Designing a minibinder for an Ancylostoma metalloendopeptidase

The target, a metalloendopeptidase from Ancylostoma or possibly one domain of it, has this sequence: MFRCKSSIGRLPSGNQLQLEASREGTCVIKRIVIHELMHIIGIGHEHSRQDRDKYVKIHWENIEEGRRDYFEKDYNADTYGIPYNFYSIMHFAKNTFAKDNAITIETIEKKYQDIIGKQELPTKDDYRKICLMYGCEKCAAENMEK

The starting design is a 70-residue minibinder: MLKIRVRREGNRFKLHIIIRTNFPIDKKELVEIFRESKKIIEAANGSIEAAKLEYESEEDDDEEYEYIEV

The predicted pose of the binder on its target:
């Protein structure tokens, strides 16, 4: 089993993203870079949507001490009418910040339980949210190779 | 260590992505990272200003980091 180590830093003099990776692997570097870039442009976590309780259950008792804030709803975020996206690069995995290999996020529909948090690239709906937020006419979600 | 810098100028994002590392990274993976980062910034009405890879030695370690948790 390969495991990547990462940590994120931000310098006060600008929007700088700083990641720590080890020689054990780079399997998460792409996902982490893209995920944090999405934060920088203003996109929050998918599981923090106001309607998230229709789709997932948060197991607060299983969250590492000091990490509960990452599971709070973001009441200032706009969904732009986009459906809840289990495949979003901004969605946590089932065991993110979990104590003792427990589950922190349980999907109400079982088929999504092992899907959440595994994507390495933004989905079409992730890009559509960006375009709706910024009014961009060039939404390139389906043409990632351009 | 891996550093990535994204810069904002006024109401527009100017992507200034610099990857600093003390270990080799596959060039194909770097191209994918740069390509996708460019697509994201352009969707947010920004532009890319720089994309480069820098190798750093451990003798030049920068110990003044801020960490952002996911």
């Amino acid at each position: 089993m390969f495991r990547c180590k990462s940590s994120i830093g931000r310098l006060p003099s600008g929007n700088q993203l700083q990641l720590e990776a080890s020689r054990e692997g780079t399997c998460v570097i792409k996902r982490i870079v893209i995920h944090e870039l999405m934060h920088i442009i203003g996109i929050g976590h998918e599981h923090s949507r106001q309607d998230r309780d229709k789709y997932v259950k948060i197991h607060w008792e299983n969250i590492e001490e000091g990490r509960r804030d990452y599971f709070e709803k973001d009441y200032n975020a706009d969904t732009y009418g986009i459906p809840y996206n289990f495949y979003s690069i901004m969605h946590f995995a089932k065991n993110t910040f979990a104590k003792d290999n427990a589950i922190t996020i349980e999907t109400i529909e079982k088929k999504y339980q092992d899907i959440i948090g595994k994507q390495e690239l933004p989905t079409k709906d992730d890009y559509r949210k960006i375009c709706l937020m910024y009014g961009c006419e060039k939404c390139a979600a389906e043409n990632m190779e351009k | 260590m891996l550093k990535i810098r994204v810069r904002r100028e006024g109401n527009r994002f100017k992507l200034h992505i610099i990857i600093r590392t003390n270990f080799p990274i596959d060039k194909k993976e770097l191209v994918e990272i740069f390509r996708e980062s460019k697509k994201i910034i352009e969707a947010a009405n920004g532009s890319i200003e720089a994309a480069k890879l820098e190798y750093e030695s451990e003798e030049d370690d920068d110990e003044e980091y801020e960490y952002i948790e996911v």

The site spans the target's helical residues from G25 to I41 and from Y127 to Y134, with nearby loop residues including L17, L19, L121 and P122. The binder faces it with its first helix and the edge of its sheet. All structures and binding effects here are computed, not measured. Each candidate carries substitutions in the binder and is compared with the baseline, the best design so far.

What does R5Q do in the binder's first strand? The candidate ranks about the same as the starting design. Arginine rests against target Q16, while glutamine only grazes N15, Q16 and L17, so the arginine contact seems to contribute little.

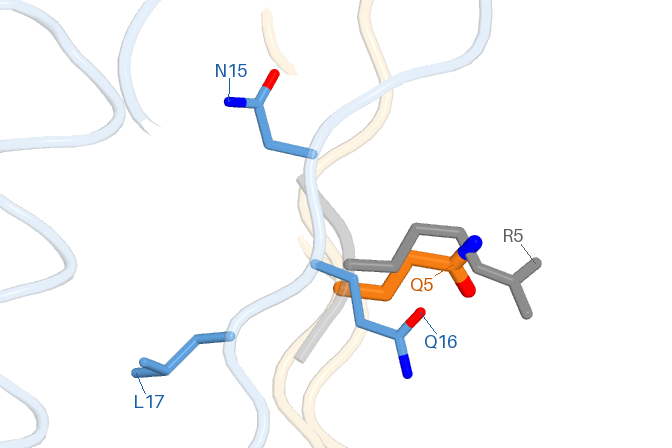
R5Q beside target N15, Q16 and L17, with the old side chain gray, the new one orange and target residues blue. In every panel, a dashed line is a polar contact in that particular model; a bond that most other predictions lack is treated as absent in the text.

How does E36M fare in the first helix? Predicted affinity is lower. Methionine keeps glutamate's packing against target I34, L121, P122 and Y127, but cannot replace its hydrogen bond to Y127. That polar link probably matters, though binder I40 also loses touch with target P122.

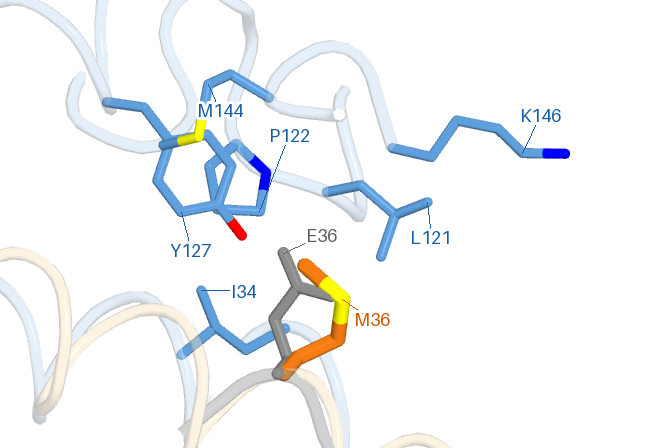
E36M among target I34, L121, P122 and Y127.

What happens with F13K in the second strand, plus E66I and Y67F in the fourth? This candidate comes out behind in the prediction. Phenylalanine lies against target I40, I41 and Y134, whereas lysine keeps only Y134. Positions 66 and 67 make no steady contact. A charge beside a hydrophobic patch is a plausible cause, but the three effects cannot be separated.

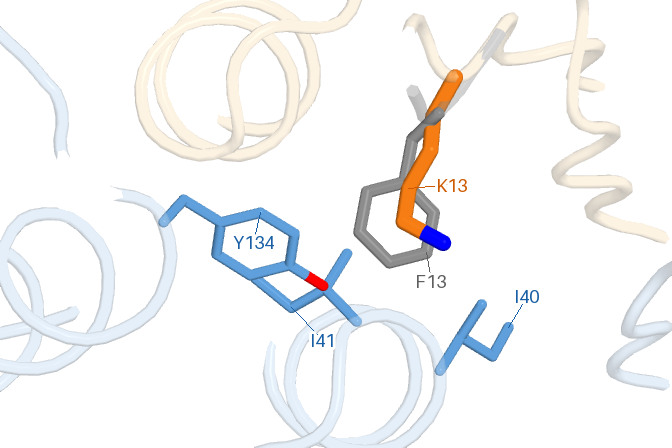
F13K near target I40, I41 and Y134.

Does R5L change the prediction? The ranking is essentially unchanged. Leucine leans on target Q16 just as arginine does, suggesting that this position needs no positive charge.

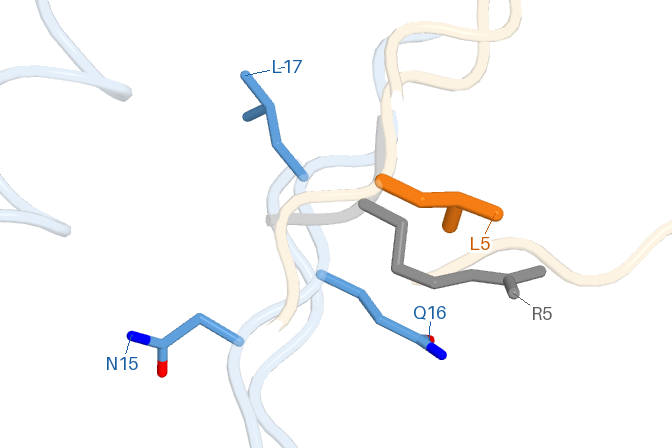
R5L beside target N15, Q16 and L17.

What about F13Y, which adds a hydroxyl to the ring? Predicted affinity stays level. Tyrosine keeps target I41 and Y134 and forms a hydrogen bond to Y134, but gives up target I40. The gain and loss may offset each other.

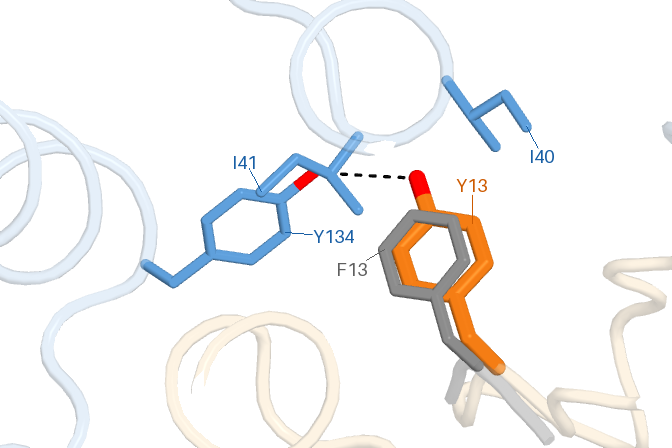
F13Y with target I40, I41 and Y134.

How do E29M, A43E and A44V act together in the first helix? The candidate is expected to be a weaker binder. The pose shifts, and M29 meets target V28. E43 trades target I130 for Y127, C139 and A140, hydrogen bonding to the A140 backbone. V44 keeps target Y134 but loses I41, and binder N45 loses its bond to the Y134 backbone. The new contacts may not repay the lost hydrophobic packing, though no single substitution can be blamed.

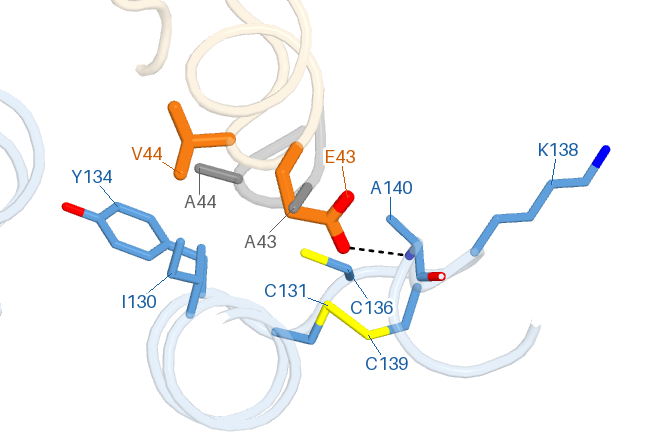
A43E and A44V near target I130, Y134, C139 and A140.

What does E66Q do in the fourth strand? It ranks alongside the baseline. Neither side chain makes steady contact with the target, which probably explains why removing the charge matters so little.

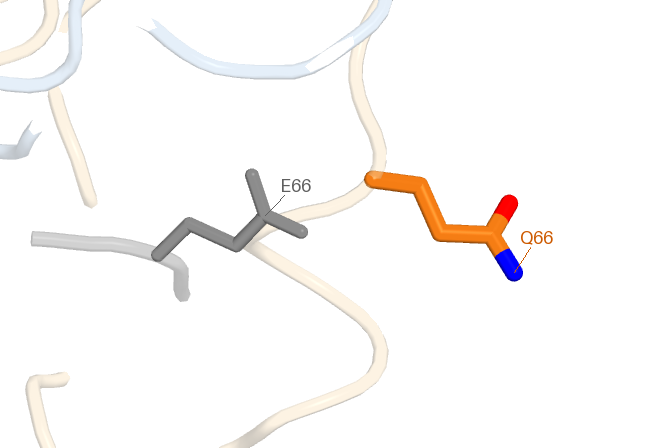
E66Q, with the old binder laid onto the new pose and no target residue close enough to draw.

What follows from reversing a charge with E36K? The candidate ranks worse. Lysine still reaches target I34 and L121, but loses P122 and both the packing and the hydrogen bond with Y127. As with methionine, the result suggests that this spot prefers a hydrogen bond acceptor.

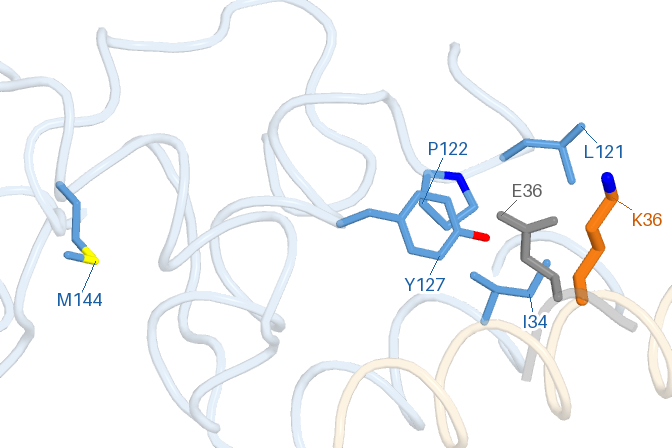
E36K among target I34, L121, P122 and Y127.

How does the binder respond to F23Q in a loop, with E29R and I41D in the helix? Predicted affinity is far lower. Q23 loses phenylalanine's contacts with target A21, R23 and I29, and D41 loses isoleucine's contact with target L37. R29 bonds to the backbone of target V28 in a shifted pose. Making two hydrophobic contact residues polar is a likely cause, although neither is tested alone.

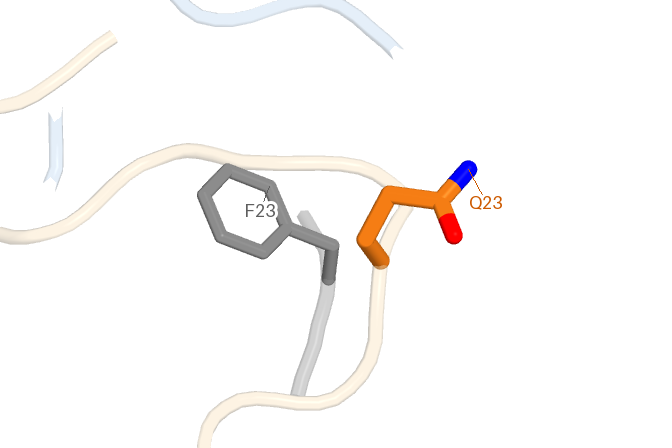
F23Q, with the old binder laid onto the new pose and no target residue near enough to show.

What is the effect of F13M? The prediction is about even. Methionine loses target I40 but still covers I41 and Y134. Like tyrosine, it offers a sizeable nonpolar surface, and an aromatic ring appears unnecessary.

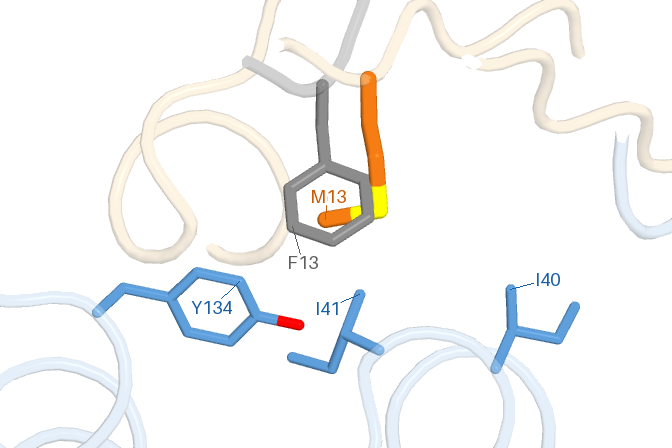
F13M facing target I40, I41 and Y134.

What do V6L in the first strand, I40V in the helix and Y67F do together? The candidate comes out behind in the prediction. L6 keeps valine's packing on target I40 and its backbone bond to N15, and F67 makes no steady contact. The shorter V40 retains target L37 and Y127 but loses M38, I41 and P122 as the pose shifts. An underfilled pocket is a reasonable, unproven explanation.

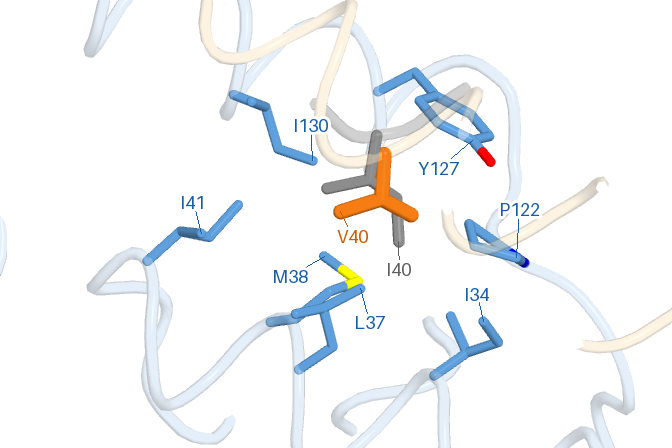
I40V among target L37, M38, I41, P122 and Y127.

How does I4T fare in the first strand? It is expected to be a weaker binder. Isoleucine packs against target L17 and V33 and shares a backbone hydrogen bond with L17. With threonine the pose moves and none of these persists. A smaller, polar side chain seems poorly suited to holding the strand against this greasy surface.

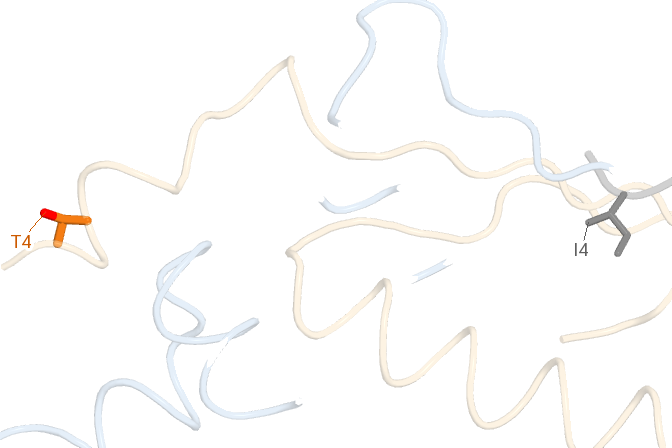
I4T, with the old binder laid onto the new pose and no target residue within drawing range.

What does K39F do in the helix? Predicted affinity hardly moves. Both side chains lie against target Y127, so lysine's hydrocarbon stem apparently serves as well as a ring.

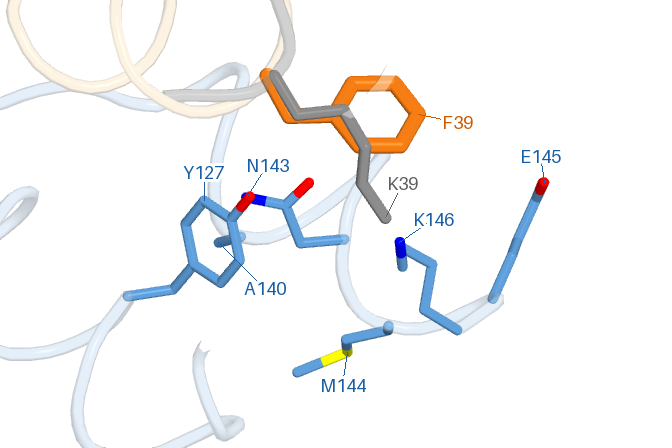
K39F beside target Y127, A140 and M144.

What comes of K3Y in the first strand, with R35D and S37L in the helix? The candidate ranks about the same, leaving the starting design as the baseline. Y3 adds target Q16 to the existing Q18 contact, L37 settles against target V33, I34 and L37, and position 35 still has no steady partner. However, the pose shifts, parting binder I4 from target V33 and binder I41 from target L37. These changes may cancel.

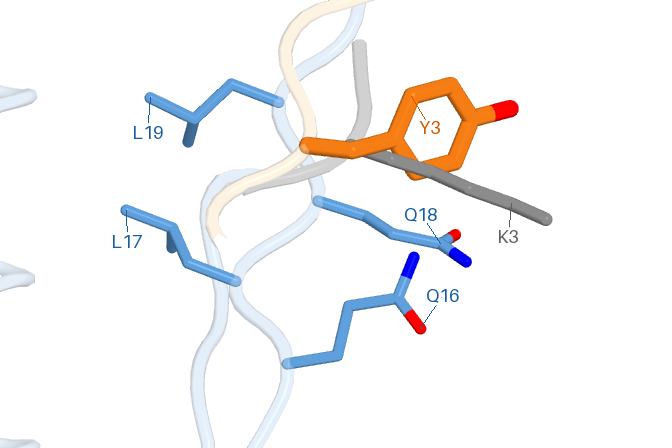
K3Y along target Q16, L17, Q18 and L19.

How do E29I, E42L and A44M fare in the helix? This candidate comes out ahead in the prediction, and all three are carried into a new baseline. M44 adds target I130 to alanine's contacts with I41 and Y134, binder I29 meets target T26, and L42 has no steady contact. In the shifted pose, binder I4 gains target L37 and I40, while binder F13 leaves target I41 and Y134. Methionine's long, flexible chain may fill that hydrophobic patch well, but the credit belongs to the set.

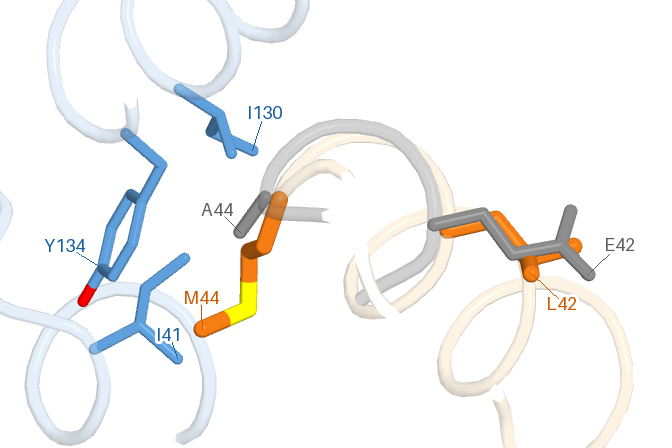
A44M and E42L near target I41, I130 and Y134.

What does I25W do in the loop before the helix? It ranks far worse than the new baseline. Tryptophan packs against target I29, which isoleucine only brushes, while binder F23 loses target S22. These contacts do not explain so large a drop, although the bulky ring might strain the loop.

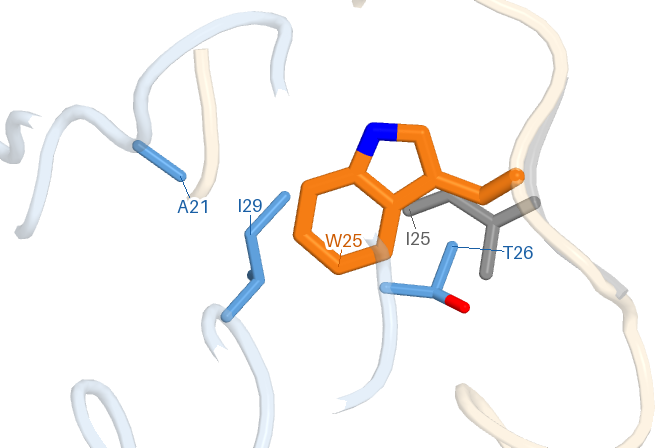
I25W near target A21, T26 and I29.

What happens with M1Y in the first strand, plus E32Y and E36I in the helix? Predicted affinity is far lower, and no reliable binding pose emerges. In the baseline, M1 touches target Q18, E32 forms a salt bridge with target K30, and E36 hydrogen bonds to target Y127. Removing both carboxylates may deprive the helix of its polar anchors. That fits the earlier results at position 36, without isolating a cause.

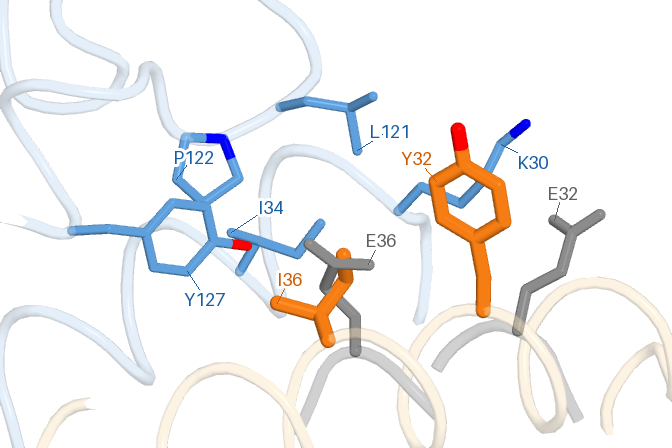
E36I and E32Y with target K30, I34, L121, P122 and Y127.

What does V6L do by itself? The candidate is expected to be a stronger binder, and the substitution is kept. Leucine still packs against target I40, while binder I4 gains target E36 and binder I25 gains target I29. The backbone bonds from binder positions 6 and 2 to target N15 and L19 disappear, so the longer side chain may reseat the strand in favor of side-chain packing. V6L also appears in an earlier candidate that ranks worse, but with two other substitutions and a different baseline.

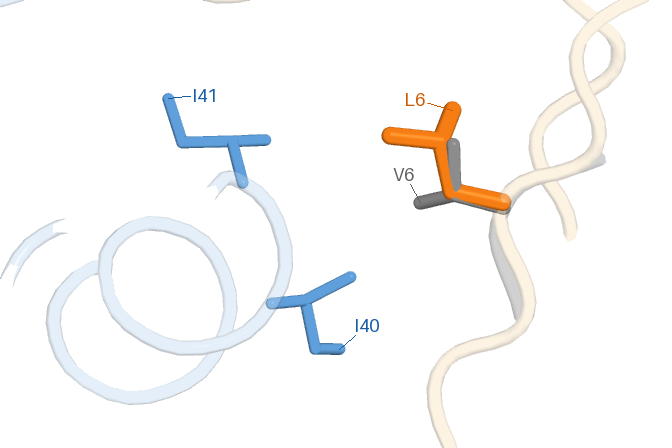
V6L near target I40 and I41, with the old binder laid onto the new pose.

The best design combines V6L, E29I, E42L and A44M. It ranks far better than the start, and its interface is predicted with confidence: MLKIRLRREGNRFKLHIIIRTNFPIDKKILVEIFRESKKIILAMNGSIEAAKLEYESEEDDDEEYEYIEV

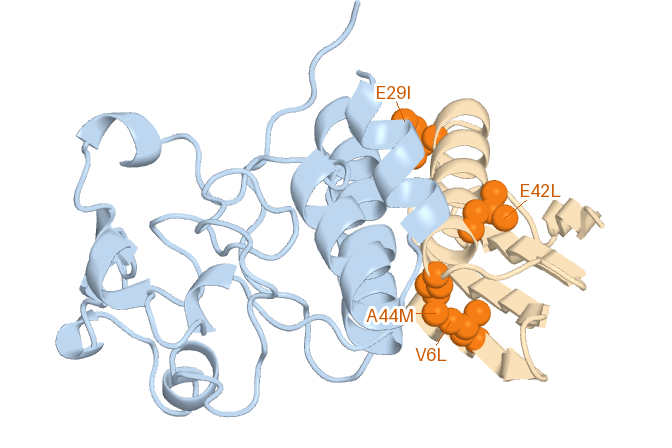
The final complex, with the target pale blue, the binder pale orange and side chains that differ from the start as orange spheres.

The predictions favor broad hydrophobic coverage of the target's helices. Binder L2, I4 and L6 cover target I32, V33, L37 and I40, while F23 and I25 lie by target L19, A21 and I29. From the helix, binder I33 meets target V33, binder I40 sits against target L37, M38, Y127 and I130, and M44 spans target I41, I130 and Y134. Two binder glutamates complete the fit: E36 bonds to target Y127, and E32 pairs with target K30, though E32 is never tested alone.

Binder positions 5, 39 and 66 tolerate the changes tried, and position 13 accepts tyrosine or methionine. The predictions argue against replacing E36, putting threonine at 4 or placing tryptophan at 25. With less certainty, since these come from combined substitutions, they also disfavor shortening binder I40 and making binder positions 13, 23 or 41 polar enough to lose their hydrophobic packing.